# Fitting a minibinder to an N-acetyltransferase domain

A methionine on one of the target's helices touches two different helices of the starting binder, a 65-residue minibinder. The target is an N-acetyltransferase domain-containing protein from Streptosporangiaceae, possibly just one domain of it. All structures and outcomes here are computed, so the effects are plausible but unverified by measurement.

Target: MGDGGRFPASDGVEIRPARMDDEERVRGFLAELSPHTQALRFFTGLGDPGASMVRALLAVDERRDALLAVCGDTVVGHAMSFRGGESDVEIAVVVTDDWQGHGLGSRLVRRLLRRAAAGGARTVGMDVLGGNRKVLSMIRKEWPGAVMRVSSGTVEVSTKIDPG

Starting binder: SSLFAARSGDRGAWELFLLFILRPLLDQYSQSESVREVYRRHRARGESVEEILAAVDREIARVEA

Backbone model:
């Protein structure tokens, strides 16, 4: 099976590159992620509050990549990578509660890393909350040789990625 | 997992996510002295990543106005 990003998987979720016209979808996603009703204070301000943050989440260029997992018109997951850290790419992946345990995080990571490897990346870094047992378990299973270092309540993970 | 653990509202996860956004954003505005100064000042105060990112976002909006 080639790139299945244009067809919904059996769970109705499509993974695709982020686009700048996804701004409102991503703002909805951010509102869902916030731990409390004060999340909107982050977006308070004159004009277009949070615009730089939202644009950063959607950025795709030679140094940055971004993928969305979308169910209908709703963003249910986000993955991003950037160059400039200690590893060839640093990544972040977030999936909403309703979609955790459906393999969506793994699908996003795999797709993001495939794109990074196609761009020449050989190493990946990821910061994982120490309490995120599901992600840590996935990493140990997927990359048994990954180096893990605890730092300030997070686990800093680095590993090689196989170009293919 | 418990109902609480399944919510996306985990504060630690939220702050880690914001840190990943902050890093490339600061790289994008590395030539702006005012954005760098806002970042340094709020970081020196020991503010959370959320507070730092909010301040940086407001300064970017101001300089782009």
């Amino acid at each position: 099976m080639g790139d299945g990003g244009r067809f919904p998987a059996s769970d109705g979720v499509e993974i695709r590159p982020a686009r700048m016209d996804d701004e409102e979808r991503v703002r909805g996603f951010l509102a869902e992620l916030s731990p409390h009703t004060q999340a909107l204070r982050f977006f308070t301000g004159l004009g277009d509050p949070g615009a730089s943050m939202v644009r950063a989440l959607l950025a795709v260029d030679e140094r940055r990549d971004a993928l969305l997992a979308v169910c209908g018109d709703t963003v249910v997951g986000h993955a991003m990578s950037f160059r400039g850290g200690e590893s060839d790419v640093e990544i972040a992946v977030v999936v909403t509660d309703d979609w955790q345990g459906h393999g969506l995080g793994s699908r996003l990571v795999r797709r993001l890393l495939r794109r990074a490897a196609a761009g020449g990346a050989r190493t990946v870094g990821m910061d994982v909350l120490g309490g995120n047992r599901k992600v840590l378990s996935m990493i140990r299973k997927e990359w048994p040789g990954a180096v893990m270092r605890v730092s300030s309540g997070t686990v800093e993970v680095s590993t090689k990625i196989d170009p293919g | 997992s418990s109902l609480f653990a399944a919510r996306s509202g985990d504060r630690g996860a939220w702050e880690l996510f914001l840190l990943f956004i902050l890093r490339p954003l600061l790289d994008q505005y590395s030539q702006s002295e005012s954005v760098r100064e806002v970042y340094r000042r709020h970081r020196a105060r020991g503010e959370s990543v959320e507070e730092i990112l909010a301040a940086v976002d407001r300064e970017i909006a101001r300089v782009e106005a």

The binder meets the target through its N-terminal loop, helix 1 and helix 3. Each variant changes the incumbent, the best design so far, and is compared with it.

## The N-terminal loop and the start of helix 1

Would one anticipate p.Ala6Gly/p.Arg7Gln/p.Glu64Lys to bind less well than the starting design?

Prediction: Yes, far weaker binding is anticipated, and no reliable pose emerges. In the incumbent, Ala6 grazes the target, the Arg7 backbone hydrogen-bonds to target Asp97, and Glu64 forms a salt bridge with target Arg55. Charge reversal or a floppier loop could be responsible, but the changes cannot be separated.

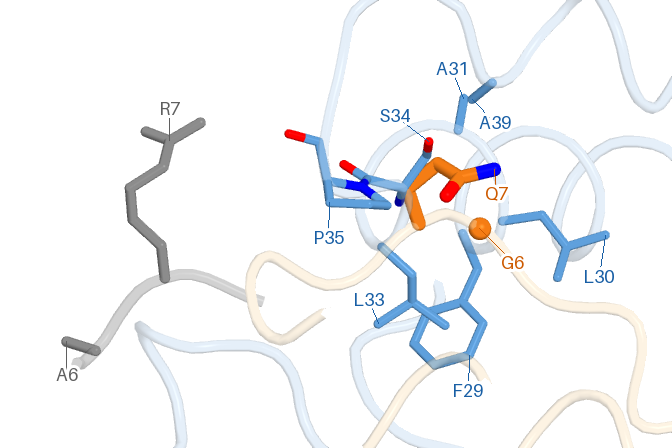
The p.Ala6Gly/p.Arg7Gln changes, overlaid on the earlier pose near target Leu33, Ser34 and Pro35, with old side chains gray, new ones orange and target residues blue. The close-ups each come from a single predicted structure, whose polar contacts are dashed; the discussion ignores those that don't recur across predictions.

Does p.Arg11Glu raise, lower or preserve predicted binding?

Prediction: It lowers it sharply, leaving no trustworthy pose. Binder Arg11 hydrogen-bonds to target His36 in the incumbent. Glutamate is shorter and oppositely charged, and either property may suit this spot poorly.

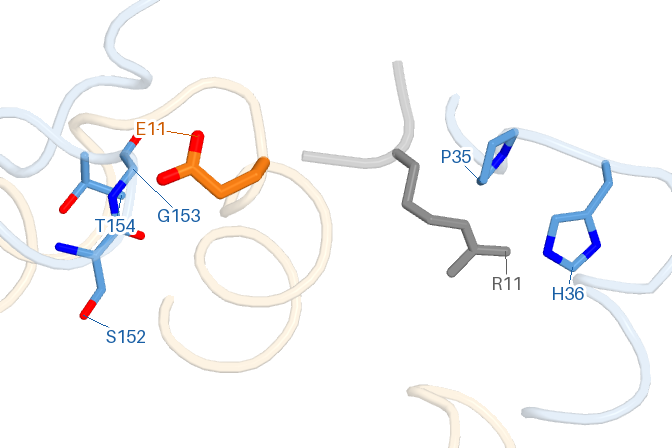
The p.Arg11Glu change, overlaid on the earlier pose near target Pro35 and His36.

## Helix 1 and the segments that flank it

Which direction does modelled affinity move with p.Pro24Leu?

Prediction: Upward, and this variant becomes the incumbent. Binder Pro24 rests on target Phe82, whereas leucine reaches target Arg64 as well. The longer nonpolar side chain probably fills the space better, and removing a proline may steady helix 1. The gain comes despite losing hydrogen bonds from Ser8 to target Glu32 and from Arg11 to target His36, so the latter bond appears dispensable.

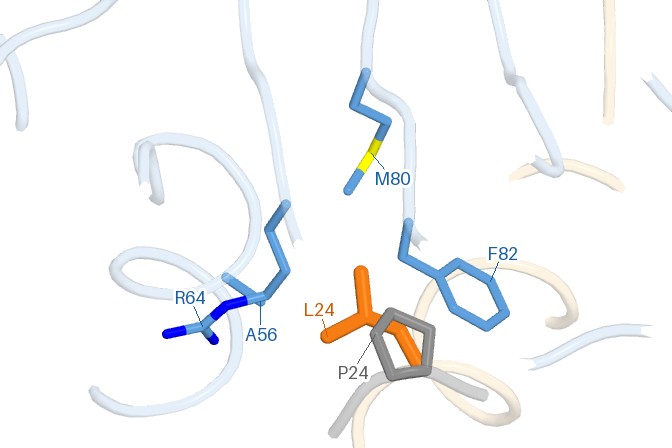
The p.Pro24Leu change beside target Arg64, Met80 and Phe82.

Is the p.Phe4Ile variant expected to bind less well than the incumbent?

Prediction: No, about as well, and the incumbent stays. Binder Phe4 lies against target Val135, which isoleucine only brushes. Neighbouring Leu3 picks up target Met126, perhaps compensating.

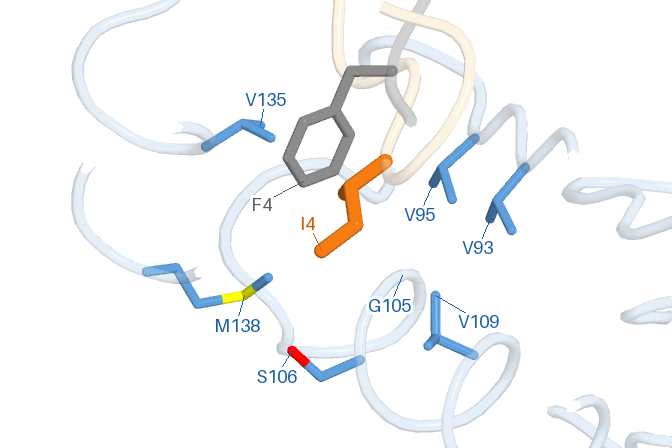
The p.Phe4Ile change near target Val93 and Val135.

What's the likely effect of p.Phe4Leu/p.Trp14Lys?

Prediction: Likely a large loss in binding. Binder Trp14 covers target Leu33, Ser34 and Pro35, while lysine meets target Phe42 instead. Leu4 gives up the packing on target Val135, the pose shifts, and Phe17 leaves target Leu30. Since position 4 tolerates isoleucine, suspicion falls on replacing the broad aromatic ring with a charged chain, though that change is not tested alone.

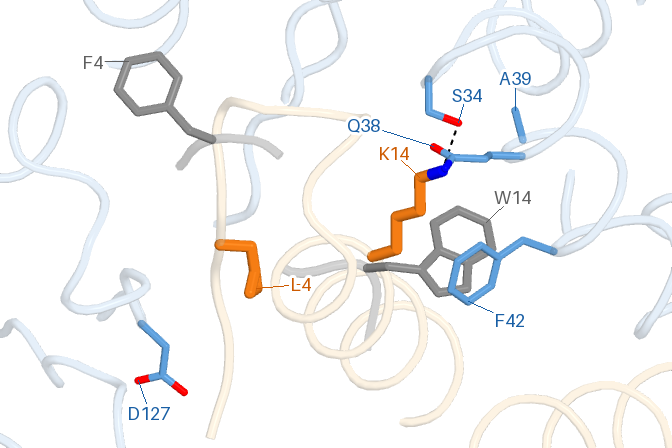
The p.Phe4Leu/p.Trp14Lys changes near target Ser34, Phe42 and Asp127, with the old binder overlaid on the new pose.

In your opinion, does p.Ser8His/p.Ala54Tyr push predicted affinity up or down?

Prediction: Neither direction, it seems, so both changes are dropped. Like Ser8, His8 hydrogen-bonds to target Asp97, here through its backbone, and it adds packing and a hydrogen bond at target Glu32. Binder position 54 trades target Phe42 for Leu46. The extra contacts bring no evident benefit.

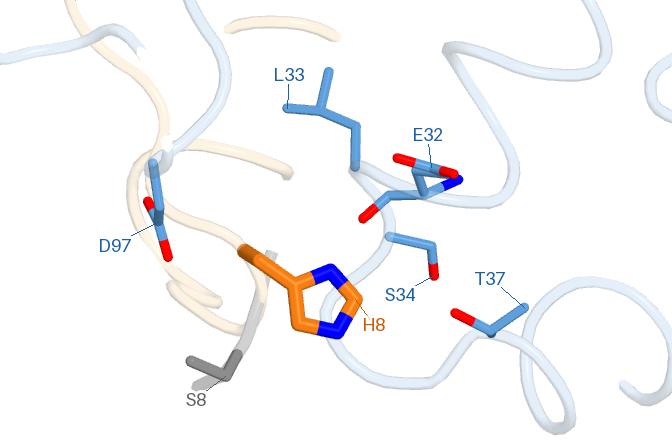
The p.Ser8His change near target Glu32 and Asp97.

Would one anticipate p.Ser2Gly/p.Leu19Arg/p.Leu25Ile to bind less well than the incumbent?

Prediction: No, one would anticipate better binding, and all three changes carry forward. The contacts do not explain why. Gly2 loses a backbone hydrogen bond with target Val93, position 19 has no lasting contact either way, and Ile25 sits on target Ser52 as leucine does. Binder Arg23 even loses a salt bridge with target Glu90.

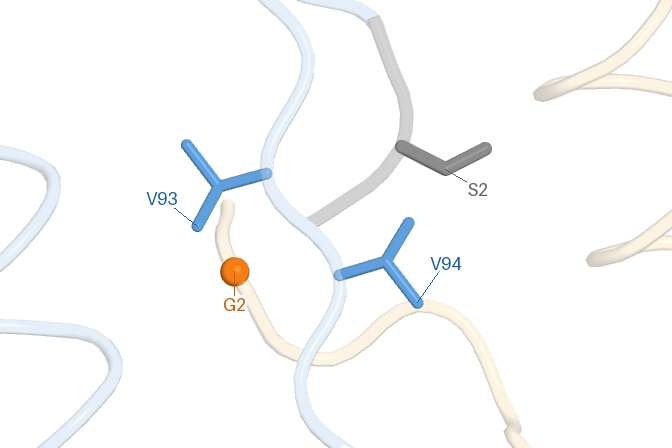
The p.Ser2Gly change near target Val93 and Val94, with the old binder overlaid on the new pose.

Does p.Leu3Met/p.Ala6Met/p.Leu18Lys raise, lower or preserve computed binding?

Prediction: It lowers it greatly. Binder Leu3 packs against target Val135 and Leu18 against target Met53, and neither replacement keeps a stable contact. Met6 gains packing on target Val94 and a backbone hydrogen bond to target Gln100. The lost nonpolar contacts may outweigh those gains, with lysine a poor partner for methionine, but no single change is isolated.

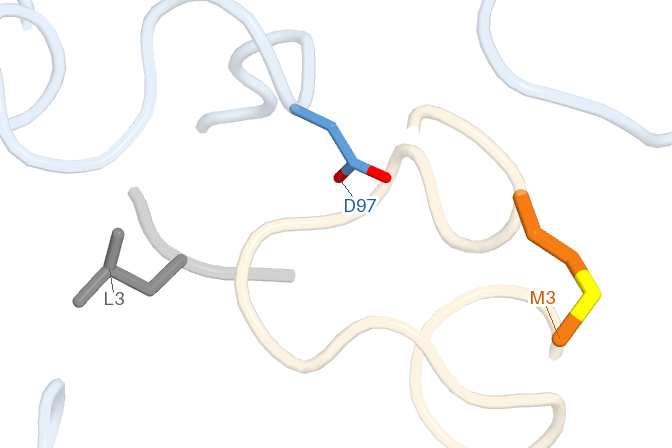
The p.Leu3Met change with target Asp97, the old binder overlaid on the new pose.

Which direction does predicted affinity move with p.Gly9Ile/p.Ile21Trp?

Prediction: Upward, and this pair joins the incumbent. Binder Trp21 keeps isoleucine's contacts with target Met53 and Leu57, extends to target Leu30 and Pro49, and hydrogen-bonds to the Met53 backbone. The pose shifts, bringing Phe17 onto target Met80 and Ile25 onto target Met53, which Leu18 leaves. Gly9 skims target Pro35, while Ile9 makes no regular contact. The tryptophan, a large nonpolar ring with a hydrogen-bond donor, is thus the likelier cause, though this is unproven.

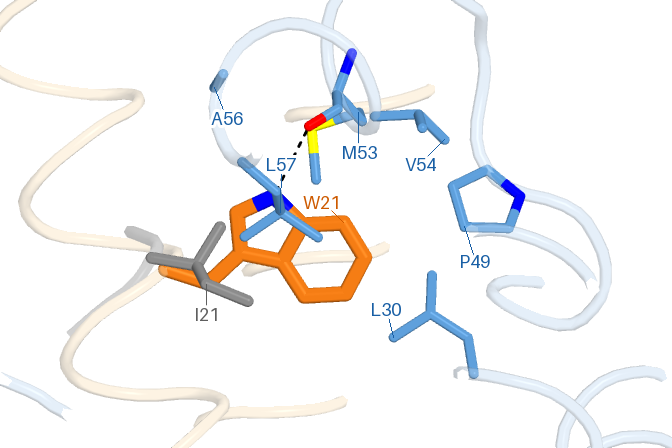
The p.Ile21Trp change among target Leu30, Pro49, Met53 and Leu57.

## Helix 3 and the target loop facing it

Is the p.Gly2Ser/p.Arg58Asn variant expected to bind less well than the incumbent?

Prediction: No, just as well, and neither change is kept. Neither binder position holds onto the target before or after. Arg11 regains its hydrogen bond to target His36 without apparent benefit.

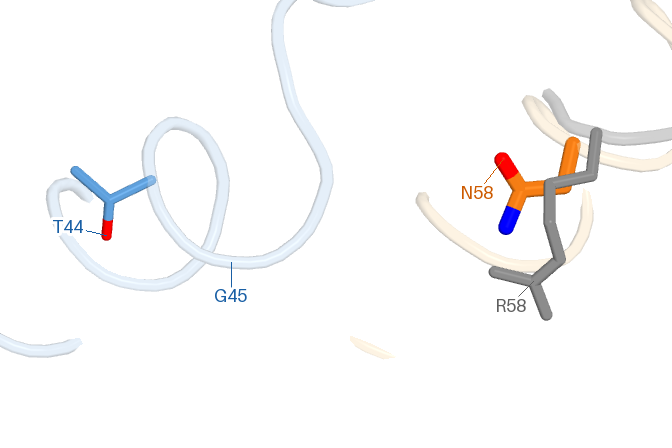
The p.Arg58Asn change near target Thr44 and Gly45.

What's the likely effect of p.Glu51Arg?

Prediction: Likely no real change in binding, so the incumbent stands. Binder Glu51 has no settled partner, while arginine hydrogen-bonds to the backbone of target Phe43 and leans on target Thr44. Immobilizing a flexible side chain at the rim may cost about as much as it earns.

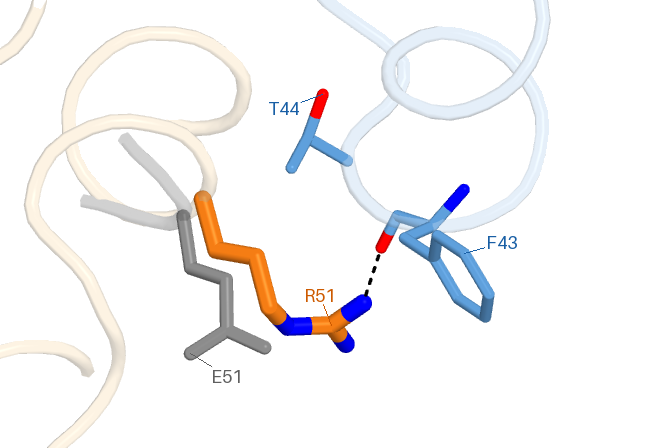
The p.Glu51Arg change beside target Phe43 and Thr44.

Would you say p.Ala5Ile/p.Asp57Leu pushes modelled affinity up or down?

Prediction: Down, by a wide margin. Binder Asp57 packs against target Pro49 and Met53 and hydrogen-bonds to the backbone of target Gly50. Leucine, whose side chain cannot hydrogen-bond, retains only Met53. Ile5 gains a backbone hydrogen bond with target Val93 that Ala5 lacks, but the pose shifts, pulling Trp14 off target Leu33 and Leu16 off target Asp127. Either the lost polar anchor or the rearranged loop could be to blame.

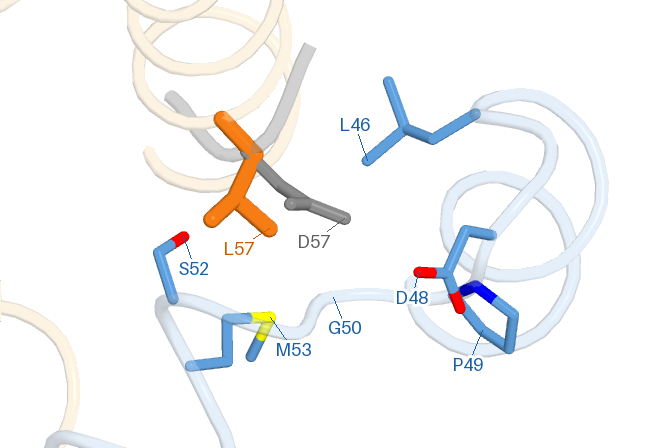
The p.Asp57Leu change beside target Pro49, Gly50 and Met53.

Would one anticipate p.Leu16Glu/p.Arg23Gly/p.Asp57Glu to bind less well than the incumbent?

Prediction: Yes, much weaker binding is anticipated, with no dependable pose. In the incumbent, Leu16 lies on target Asp127, Val128 and Leu129, Arg23 on target Glu90, and Asp57 at target Gly50. Glu16 would bring like charges together, Gly23 could loosen the helix, and Glu57 may be too long for the backbone hydrogen bond. Any of these could contribute.

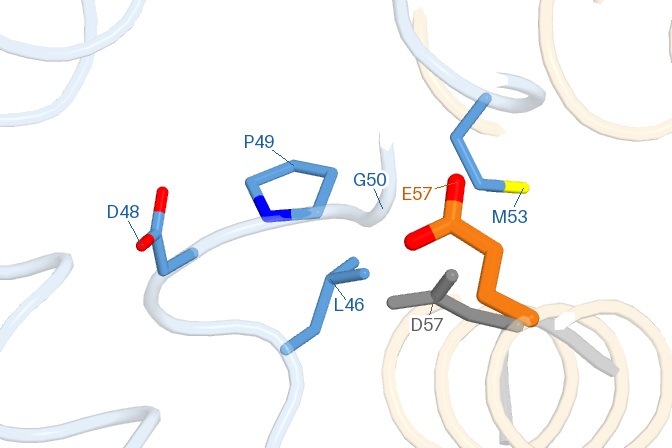
The p.Asp57Glu change, overlaid on the earlier pose near target Pro49, Gly50 and Met53.

## The N-terminal loop and the far end of helix 1

Does p.Arg7His raise, lower or preserve predicted binding?

Prediction: It preserves it, and the incumbent remains. Binder Arg7 packs on target Asp97 and hydrogen-bonds to it through the backbone, while histidine makes only glancing contact there and at target Pro35. That interaction seems to add little in this design.

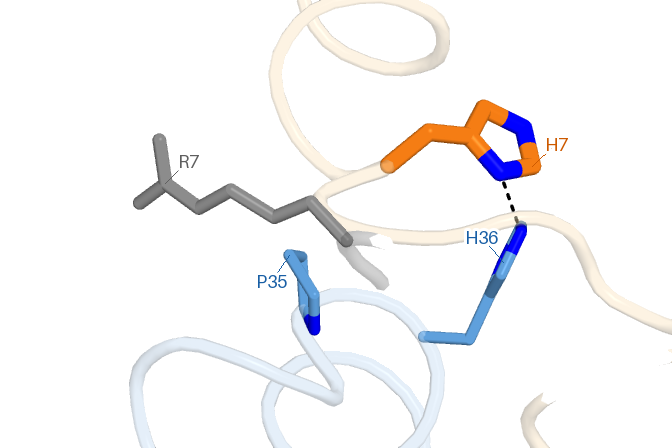
The p.Arg7His change near target Pro35 and His36, with the old binder overlaid on the new pose.

Which direction does computed affinity move with p.Phe4His/p.Ala5Asn/p.Glu51Gln?

Prediction: Nowhere; it stays about level, and the changes are set aside. None of these binder positions engages the target consistently, before or after, which probably explains the tolerance. The pose does shift, with Ala13 gaining target Leu129 and Phe20 losing target Ser81.

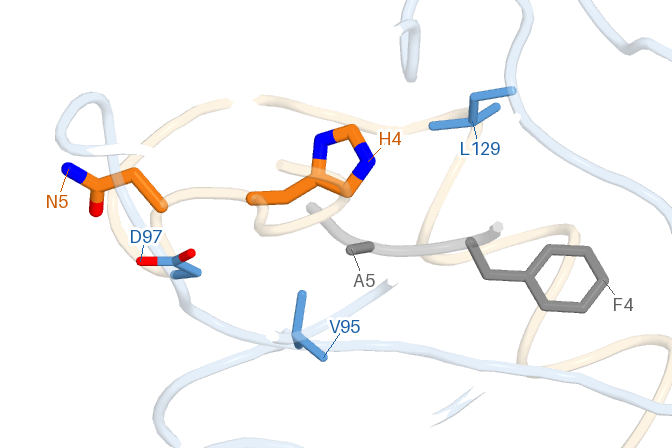
The p.Phe4His/p.Ala5Asn changes near target Val95, Asp97 and Leu129, with the old binder overlaid on the new pose.

Is the p.Ser8Val/p.Leu24Ile/p.Asp27Leu variant expected to bind less well than the incumbent?

Prediction: Yes, less well. The pose shifts, and Val8 gives up serine's packing on target Ser34 and Pro35. Ile24 keeps target Phe82 but exchanges target Met80 for Ala56. Leu27 also stays on Phe82 but cannot form aspartate's salt bridge with target Arg63. That lost charge pair is a plausible cause, although the other changes may share the cost.

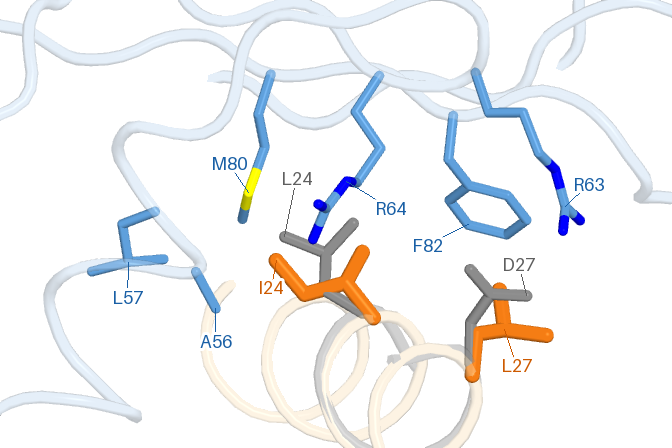
The p.Leu24Ile/p.Asp27Leu changes near target Arg63, Met80 and Phe82.

What's the likely effect of p.Phe4Trp?

Prediction: Likely no real change in binding, and the incumbent is retained. Neither ring at binder position 4 stays in contact with the target, so the extra bulk apparently goes unused.

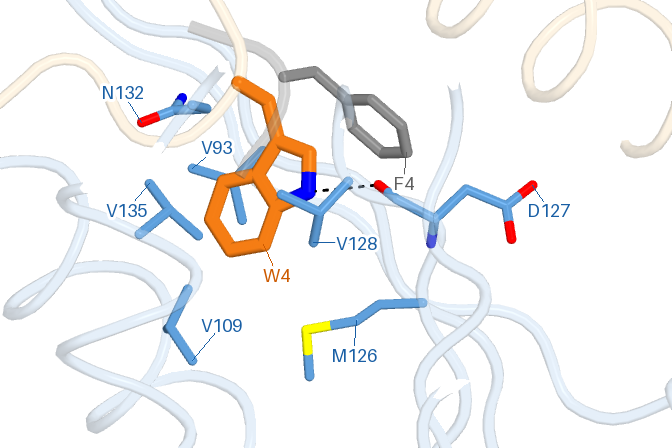
The p.Phe4Trp change near target Val93, Met126 and Val135.

## The whole interface

The best design carries p.Ser2Gly/p.Gly9Ile/p.Leu19Arg/p.Ile21Trp/p.Pro24Leu/p.Leu25Ile. It is predicted to bind far better than the starting design, and its modelled interface is confident.

Final binder: SGLFAARSIDRGAWELFLRFWLRLILDQYSQSESVREVYRRHRARGESVEEILAAVDREIARVEA

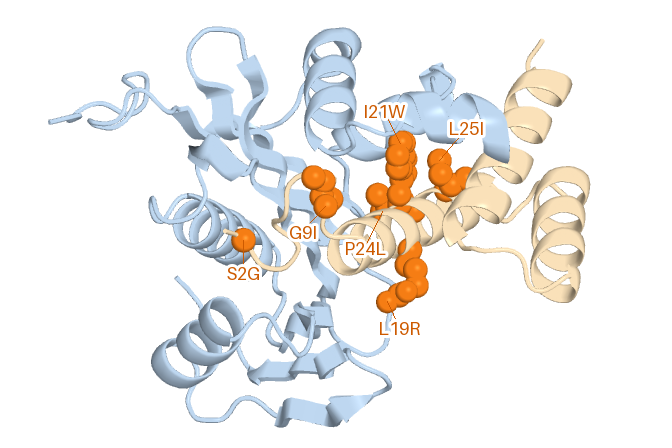
The final complex, with the target pale blue, the binder pale orange and side chains that differ from the start as orange spheres.

The predictions favor a nonpolar face on helix 1. Binder Trp14 covers target Leu33 and Ser34, and Trp21 fits among target Leu30, Pro49, Met53 and Leu57. Leucine at binder position 24, the only improvement isolated by a single change, meets target Met80 and Phe82. Binder Leu16, Phe17, Phe20 and Ile25 complete this face, though the two phenylalanines are never varied.

At the edges, the predictions favor keeping binder Asp27 opposite target Arg63 and binder Asp57 at the target Gly50 backbone, on evidence from combined changes. Binder positions 4 and 51 accept varied side chains, and extra contacts at the rim gain little. The modelled results argue against glutamate at binder position 11 and, less directly, against putting charges on the packing positions 14, 16 and 18.